Edits to a nanobody loop against coenzyme PQQ synthesis protein D

The site on coenzyme PQQ synthesis protein D from Ktedonobacterales poses a mixed chemical problem. An exposed strand offers backbone groups that need hydrogen-bond partners, while the neighbouring helices present hydrophobic side chains alongside charged ones. A binder, here a nanobody, has to accommodate all of these within a small area.

The target sequence is: MKEEQNILTDTSFPRLALKARVQIDKVTGQPILLYPEGVLLLNETGAAIVRLCDGSRSLLQIVEELSLQYRQSPAQIQPEIARYLVLLYRHSLLEIESSEFPSFH

The starting nanobody sequence is: QVKLQESGGGLVQPGESLTLSCAVSVRITSNMSFGWYRQAPGKQREMVASINGGGITNYLDSVKGRFTVSRDNTKNTVKLQMNSLKPEDTAIYYCNALDHIPGGAFQYWGQGTQVTVSS

All structures and changes in binding described here are computed from modelled interfaces, and none is measured. Residues are numbered sequentially along each chain, not by an antibody convention.

The starting nanobody engages the target through its CDR3 loop, where all the edits fall. Its Gly103, Ala105 and Gln107 form backbone-to-backbone hydrogen bonds with target Asn43, Leu41 and Val39, respectively, and its Pro102 backbone also bonds to Asn43. Binder Ile101 and Phe106 rest on a largely hydrophobic surface around target Leu40 and Leu87. Each step makes one edit to the working design, the best sequence so far, and is judged against it.

The first step changes glycine 104 to methionine and is expected to hurt binding severely. The glycine only grazes target Leu40, Leu41, Leu42 and Asn43, and with methionine the model finds no reliable bound arrangement. Because this position lies between residues that bond to the target backbone, a side chain may crowd that pairing. The edit is dropped.

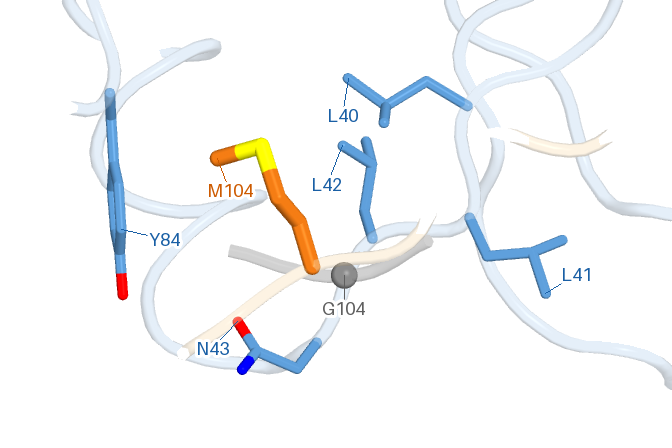
Binder glycine 104 to methionine near target Leu40 to Asn43 and Tyr84, with the old side chain gray, the new one orange and target residues blue, as in all close-ups. In every panel, a dashed line is a polar contact in that particular model; the description keeps to bonds found in a majority of the models.

Changing isoleucine 101 to valine is expected to leave binding about the same. Isoleucine lies against target Leu40, Tyr84 and Leu87, whereas the shorter valine keeps only Leu87. The extra reach apparently adds little, and the working design retains isoleucine.

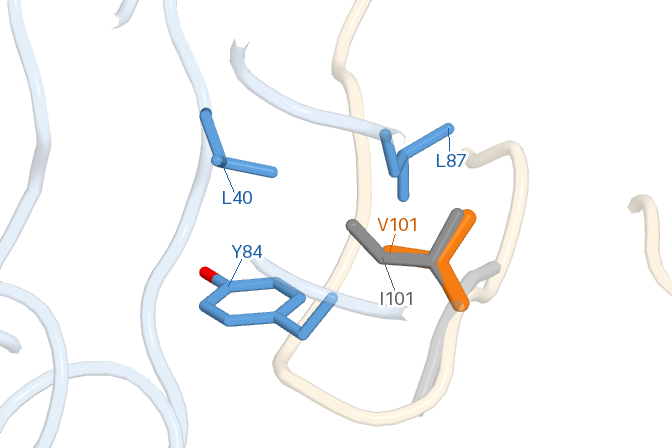
Binder isoleucine 101 to valine, with target Leu40, Tyr84 and Leu87.

Glycine 103 to phenylalanine is expected to help. The backbone bond to target Asn43 persists, and the new ring settles against Thr45, Gly46, Ile49, Glu80 and Tyr84, a mostly helical surface that glycine leaves uncovered. Burying this surface probably outweighs the accompanying loss of the bond between binder Pro102 and Asn43. This variant becomes the working design.

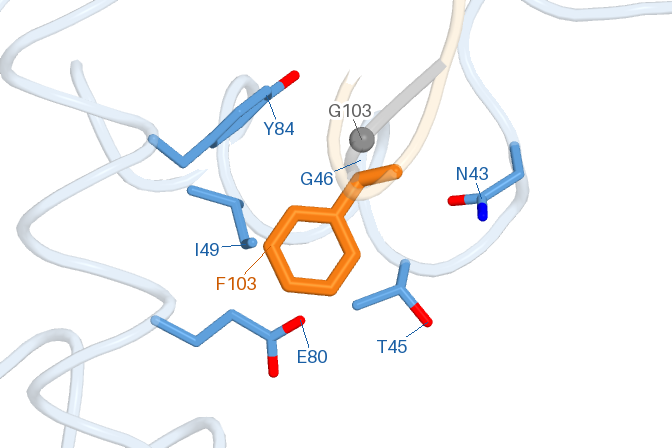
Binder glycine 103 to phenylalanine, with target Asn43, Thr45, Gly46, Ile49, Glu80 and Tyr84.

At the same position, phenylalanine 103 to glutamate is expected to help further. Glutamate gives up the ring's packing on target Thr45, Ile49 and Glu80, but keeps contact with Gly46 and Tyr84 and the backbone bond to Asn43. Its carboxylate forms a salt bridge with target Arg83, although it also comes near the like charge of Glu80. Elsewhere, binder Pro102 regains its bond to Asn43, while binder Ile101 loses contact with Leu40 and binder Phe106 with Leu93. The salt bridge, perhaps aided by the restored bond, seems to be worth more than the lost packing and any repulsion. Glu103 is carried forward.

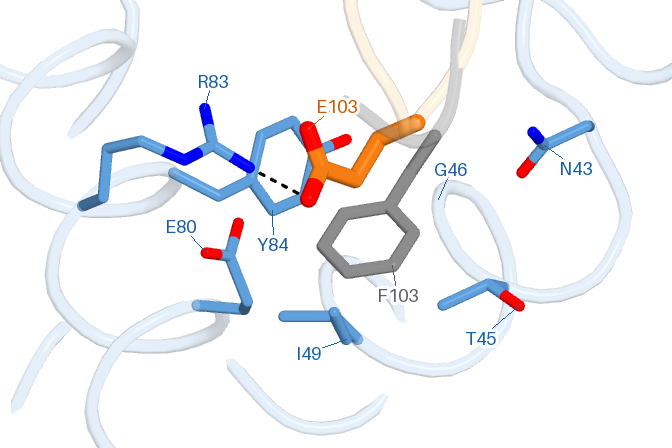
Binder phenylalanine 103 to glutamate, with target residues including Asn43, Glu80, Arg83 and Tyr84.

The next step, phenylalanine 106 to valine, is expected to hurt greatly. In the working design the ring sits against target Leu40, Leu87 and His91, bridging the strand and a helix. The valine variant yields no dependable model of the complex, plausibly because so short a side chain cannot span this surface. Phenylalanine stays.

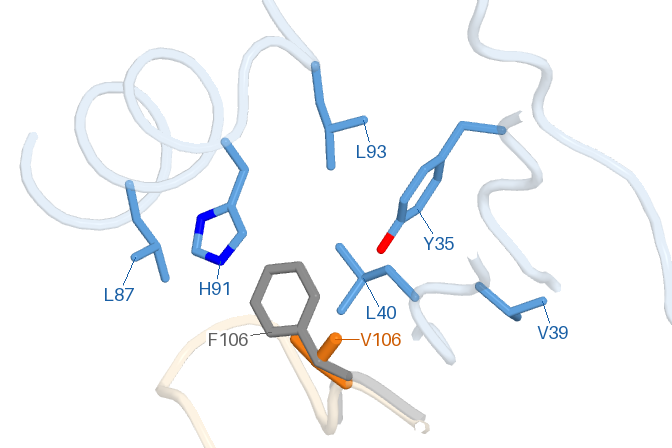
Binder phenylalanine 106 to valine, with the variant laid onto the earlier design's pose near target Leu40, Leu87, His91 and Leu93.

Replacing glycine 104 with glutamine is expected to hurt badly. Glycine now makes only glancing contact with target Leu41, Leu42 and Asn43, and the variant cannot be placed on the target with confidence. A polar side chain thus fares poorly, as the nonpolar methionine does, which suggests a problem of space or backbone shape. The edit is discarded.

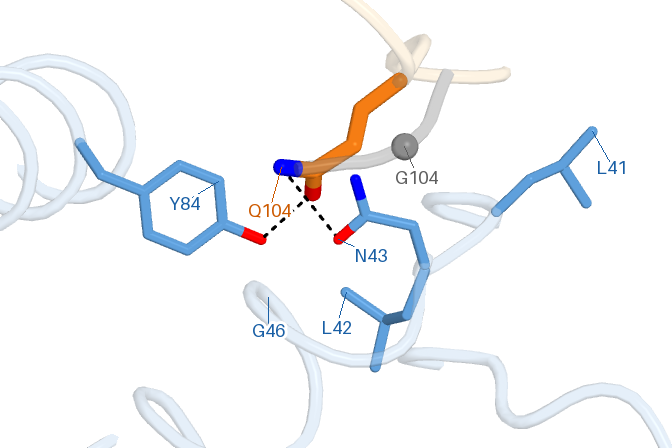
Binder glycine 104 to glutamine, with target Leu41, Leu42, Asn43, Gly46 and Tyr84.

Phenylalanine 106 to leucine is expected to hurt by a wide margin. Leucine is hydrophobic and longer than valine, yet no trustworthy complex emerges to replace the ring's contacts with target Leu40, Leu87 and His91. The broad, flat face of the ring may matter as well as its hydrophobicity, and the working design keeps it.

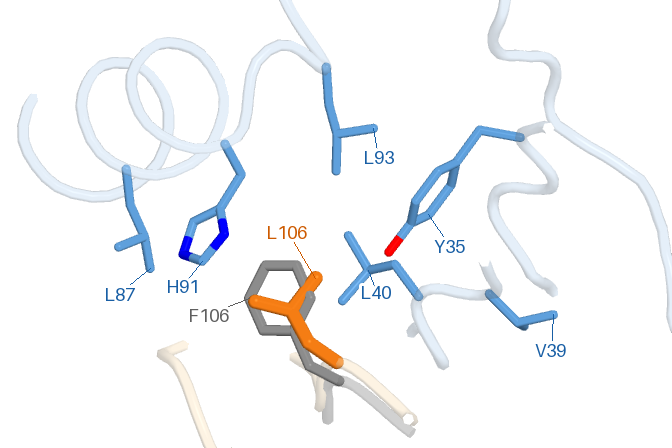
Binder phenylalanine 106 to leucine, with target Tyr35, Val39, Leu40, Leu87, His91 and Leu93.

Earlier in the loop, leucine 98 to tryptophan is expected to hurt substantially. Leucine only brushes target Leu41, while tryptophan packs against it. The contacts do not explain the loss, but they show that added packing need not improve a design. Leu98 is retained.

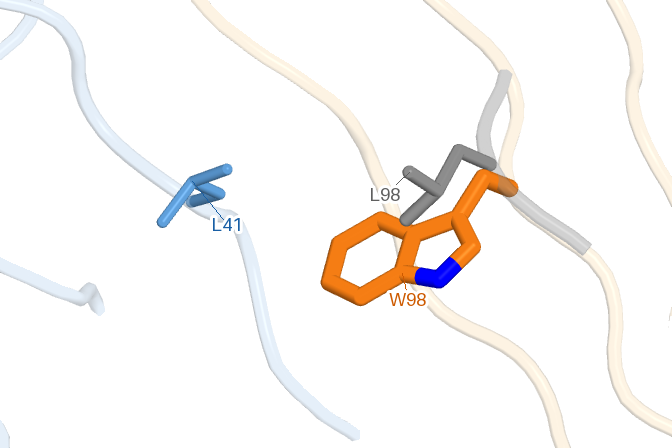
Binder leucine 98 to tryptophan, with target Leu41.

When glycine 104 is changed to threonine, the edit is expected to hurt sharply. The light contact with target Leu41, Leu42 and Asn43 gives way to a complex too uncertain to interpret. Threonine is fairly small, but it branches next to the backbone and may forbid a conformation that glycine adopts easily. It is not kept.

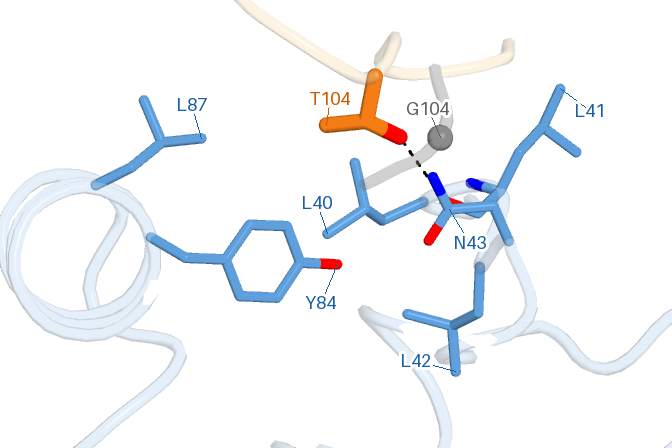
Binder glycine 104 to threonine, with target Leu40 to Asn43, Tyr84 and Leu87.

Phenylalanine 106 to arginine is expected to hurt heavily. The model gives no credible placement for this variant. Arginine is long enough to reach target Leu40, Leu87 and His91, but it would bring a flexible, charged group to a mostly nonpolar surface, probably a poor substitute for a rigid ring. The working design is unchanged.

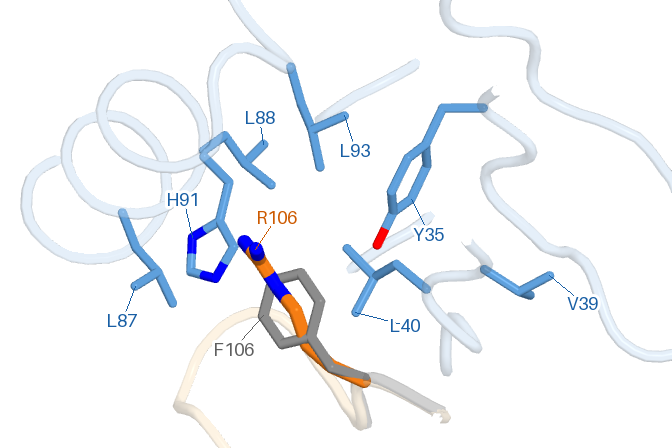
Binder phenylalanine 106 to arginine, with the variant laid onto the earlier design's pose near target Leu40, Leu87, Leu88 and His91.

The edit of glycine 104 to arginine is also expected to hurt greatly. Where glycine skims target Leu41, Leu42 and Asn43, arginine leaves the binding geometry unresolved. A long, charged side chain presumably meets the same limits of space or conformation as the other replacements, so glycine remains.

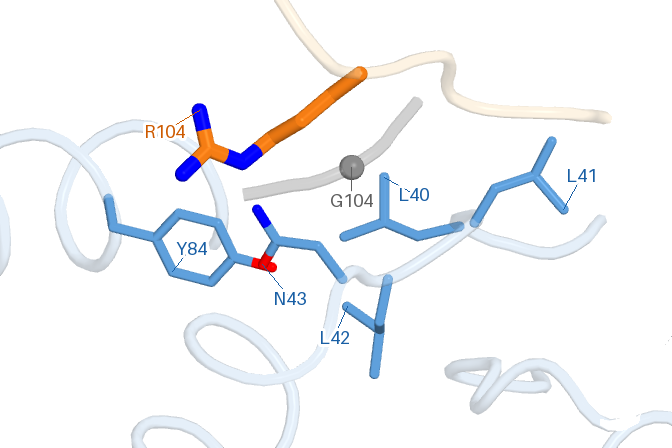
Binder glycine 104 to arginine, with target Leu40 to Asn43 and Tyr84.

Exchanging phenylalanine 106 for isoleucine is expected to hurt severely. The ring's packing on target Leu40, Leu87 and His91 again gives way to an unreliable model. Together with valine and leucine, this suggests that a smaller aliphatic side chain cannot fill the space, however it branches. The edit is set aside.

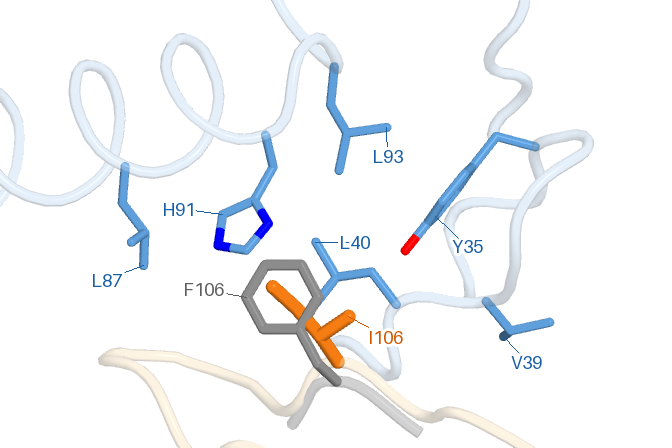
Binder phenylalanine 106 to isoleucine, with target Tyr35, Val39, Leu40, Leu87, His91 and Leu93.

Glutamate 103 to methionine is expected to hurt considerably. Methionine keeps the backbone bond to target Asn43 and covers Thr45, Gly46, Ile49, Glu80 and Tyr84, as phenylalanine does, and binder Ile101 regains Leu40. However, the salt bridge to Arg83 disappears, and binder Pro102 loses both its bond to Asn43 and the packing on Arg83 that it has in the working design. Wider nonpolar coverage does not appear to repay these losses, even with the repulsion from Glu80 removed. Glu103 stays.

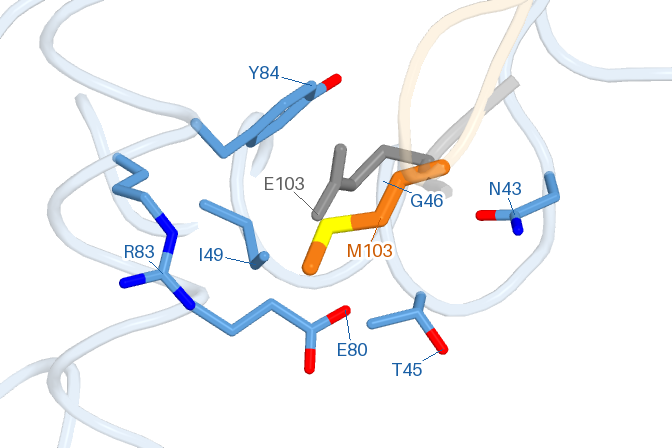
Binder glutamate 103 to methionine, with target residues including Asn43, Ile49, Glu80, Arg83 and Tyr84.

Changing proline 102 to leucine is expected to hurt markedly. Proline bonds to target Asn43 through its backbone and rests on Arg83, whereas leucine makes only faint contact with Asn43, Glu80 and Tyr84. Binder Glu103 gains a hydrogen bond to Asn43 and contact with Thr45, and binder Ile101 recovers Leu40, but the salt bridge to Arg83 breaks. The rigid proline ring may therefore help to aim the neighbouring glutamate at its partner. Proline is retained.

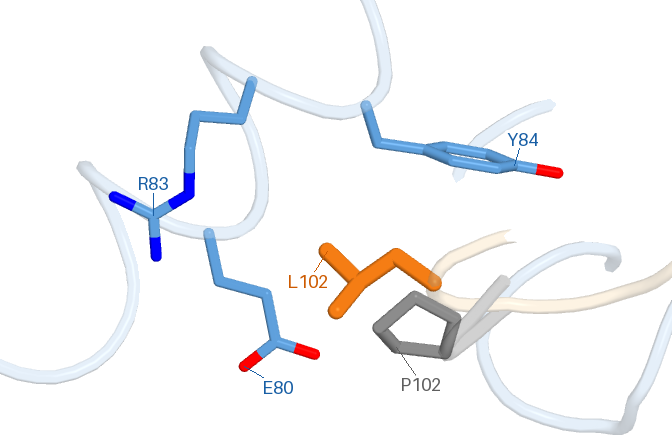
Binder proline 102 to leucine, with target Glu80, Arg83 and Tyr84.

Glutamate 103 to serine is expected to hurt a great deal. Serine preserves the backbone bond to target Asn43 and contact with Tyr84, but loses Gly46 and the salt bridge, and binder Pro102 no longer rests on Arg83. The bond from Pro102 to Asn43 survives here, so the loss shared with methionine is the engagement of Arg83, which is the likeliest source of glutamate's advantage. The edit is rejected.

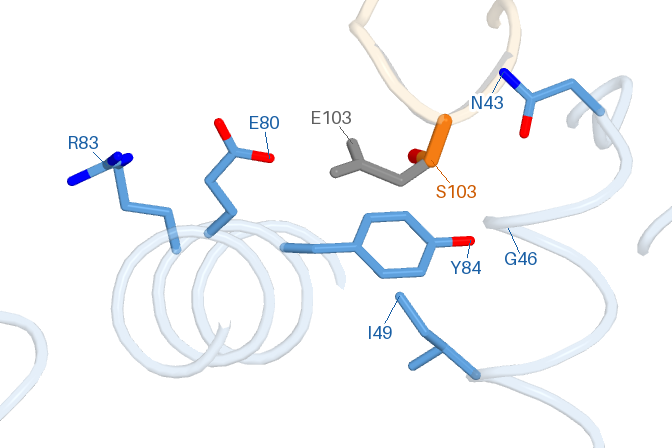
Binder glutamate 103 to serine, with target Asn43, Gly46, Ile49, Glu80, Arg83 and Tyr84.

Glycine 104 to tyrosine is expected to hurt badly. In place of glycine's slight contact with target Leu41, Leu42 and Asn43, the model offers no convincing bound structure. An aromatic ring thus joins the nonpolar, polar and charged replacements, consistent with a position that has little tolerance for a side chain. Glycine is kept.

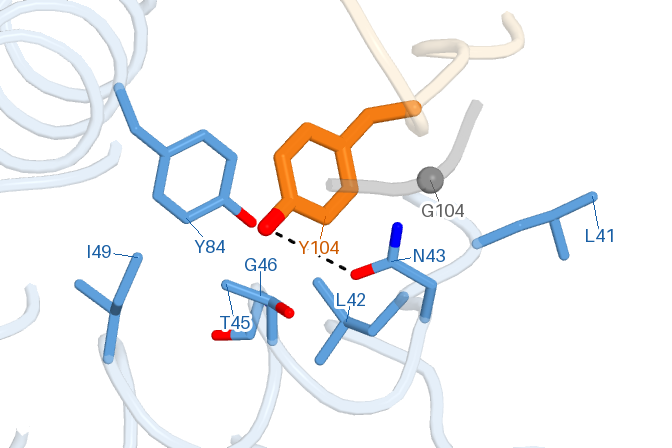
Binder glycine 104 to tyrosine, with target Leu41, Leu42, Asn43, Thr45, Gly46, Ile49 and Tyr84.

The best design overall differs from the start only by glycine 103 to glutamate, reached by way of phenylalanine. It is predicted to bind far better than the starting nanobody, and its interface is modelled with confidence.

Its sequence is: QVKLQESGGGLVQPGESLTLSCAVSVRITSNMSFGWYRQAPGKQREMVASINGGGITNYLDSVKGRFTVSRDNTKNTVKLQMNSLKPEDTAIYYCNALDHIPEGAFQYWGQGTQVTVSS

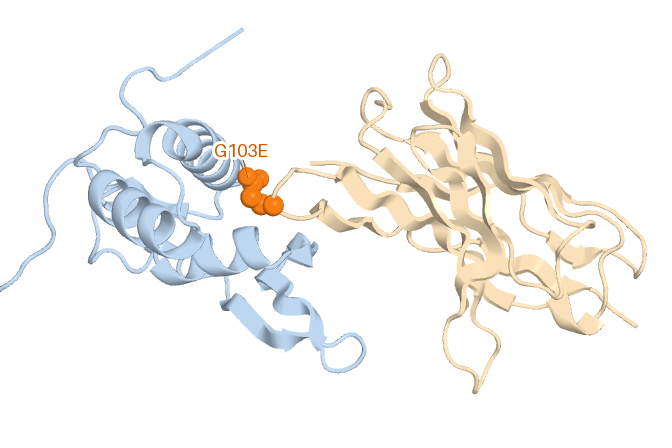
The whole final complex, with the target pale blue, the binder pale orange and the side chain that differs from the start, Glu103, as orange spheres.

For this target, the predictions favor a loop whose backbone pairs with target Val39, Leu41 and Asn43 through binder positions 107, 105 and 103. They favor glutamate at 103, where it reaches target Arg83 despite the nearby Glu80, and proline at 102, which appears to support that salt bridge. Position 104 is best left as glycine, even though it makes little contact, and position 106 as phenylalanine, lying across target Leu40, Leu87 and His91. Position 101 accepts either isoleucine or valine against target Leu87, at least in the starting loop. The predictions disfavor every side chain tried at 104, aliphatic or positively charged replacements at 106, tryptophan at 98, and edits that give up the salt bridge to Arg83, even when they add packing elsewhere.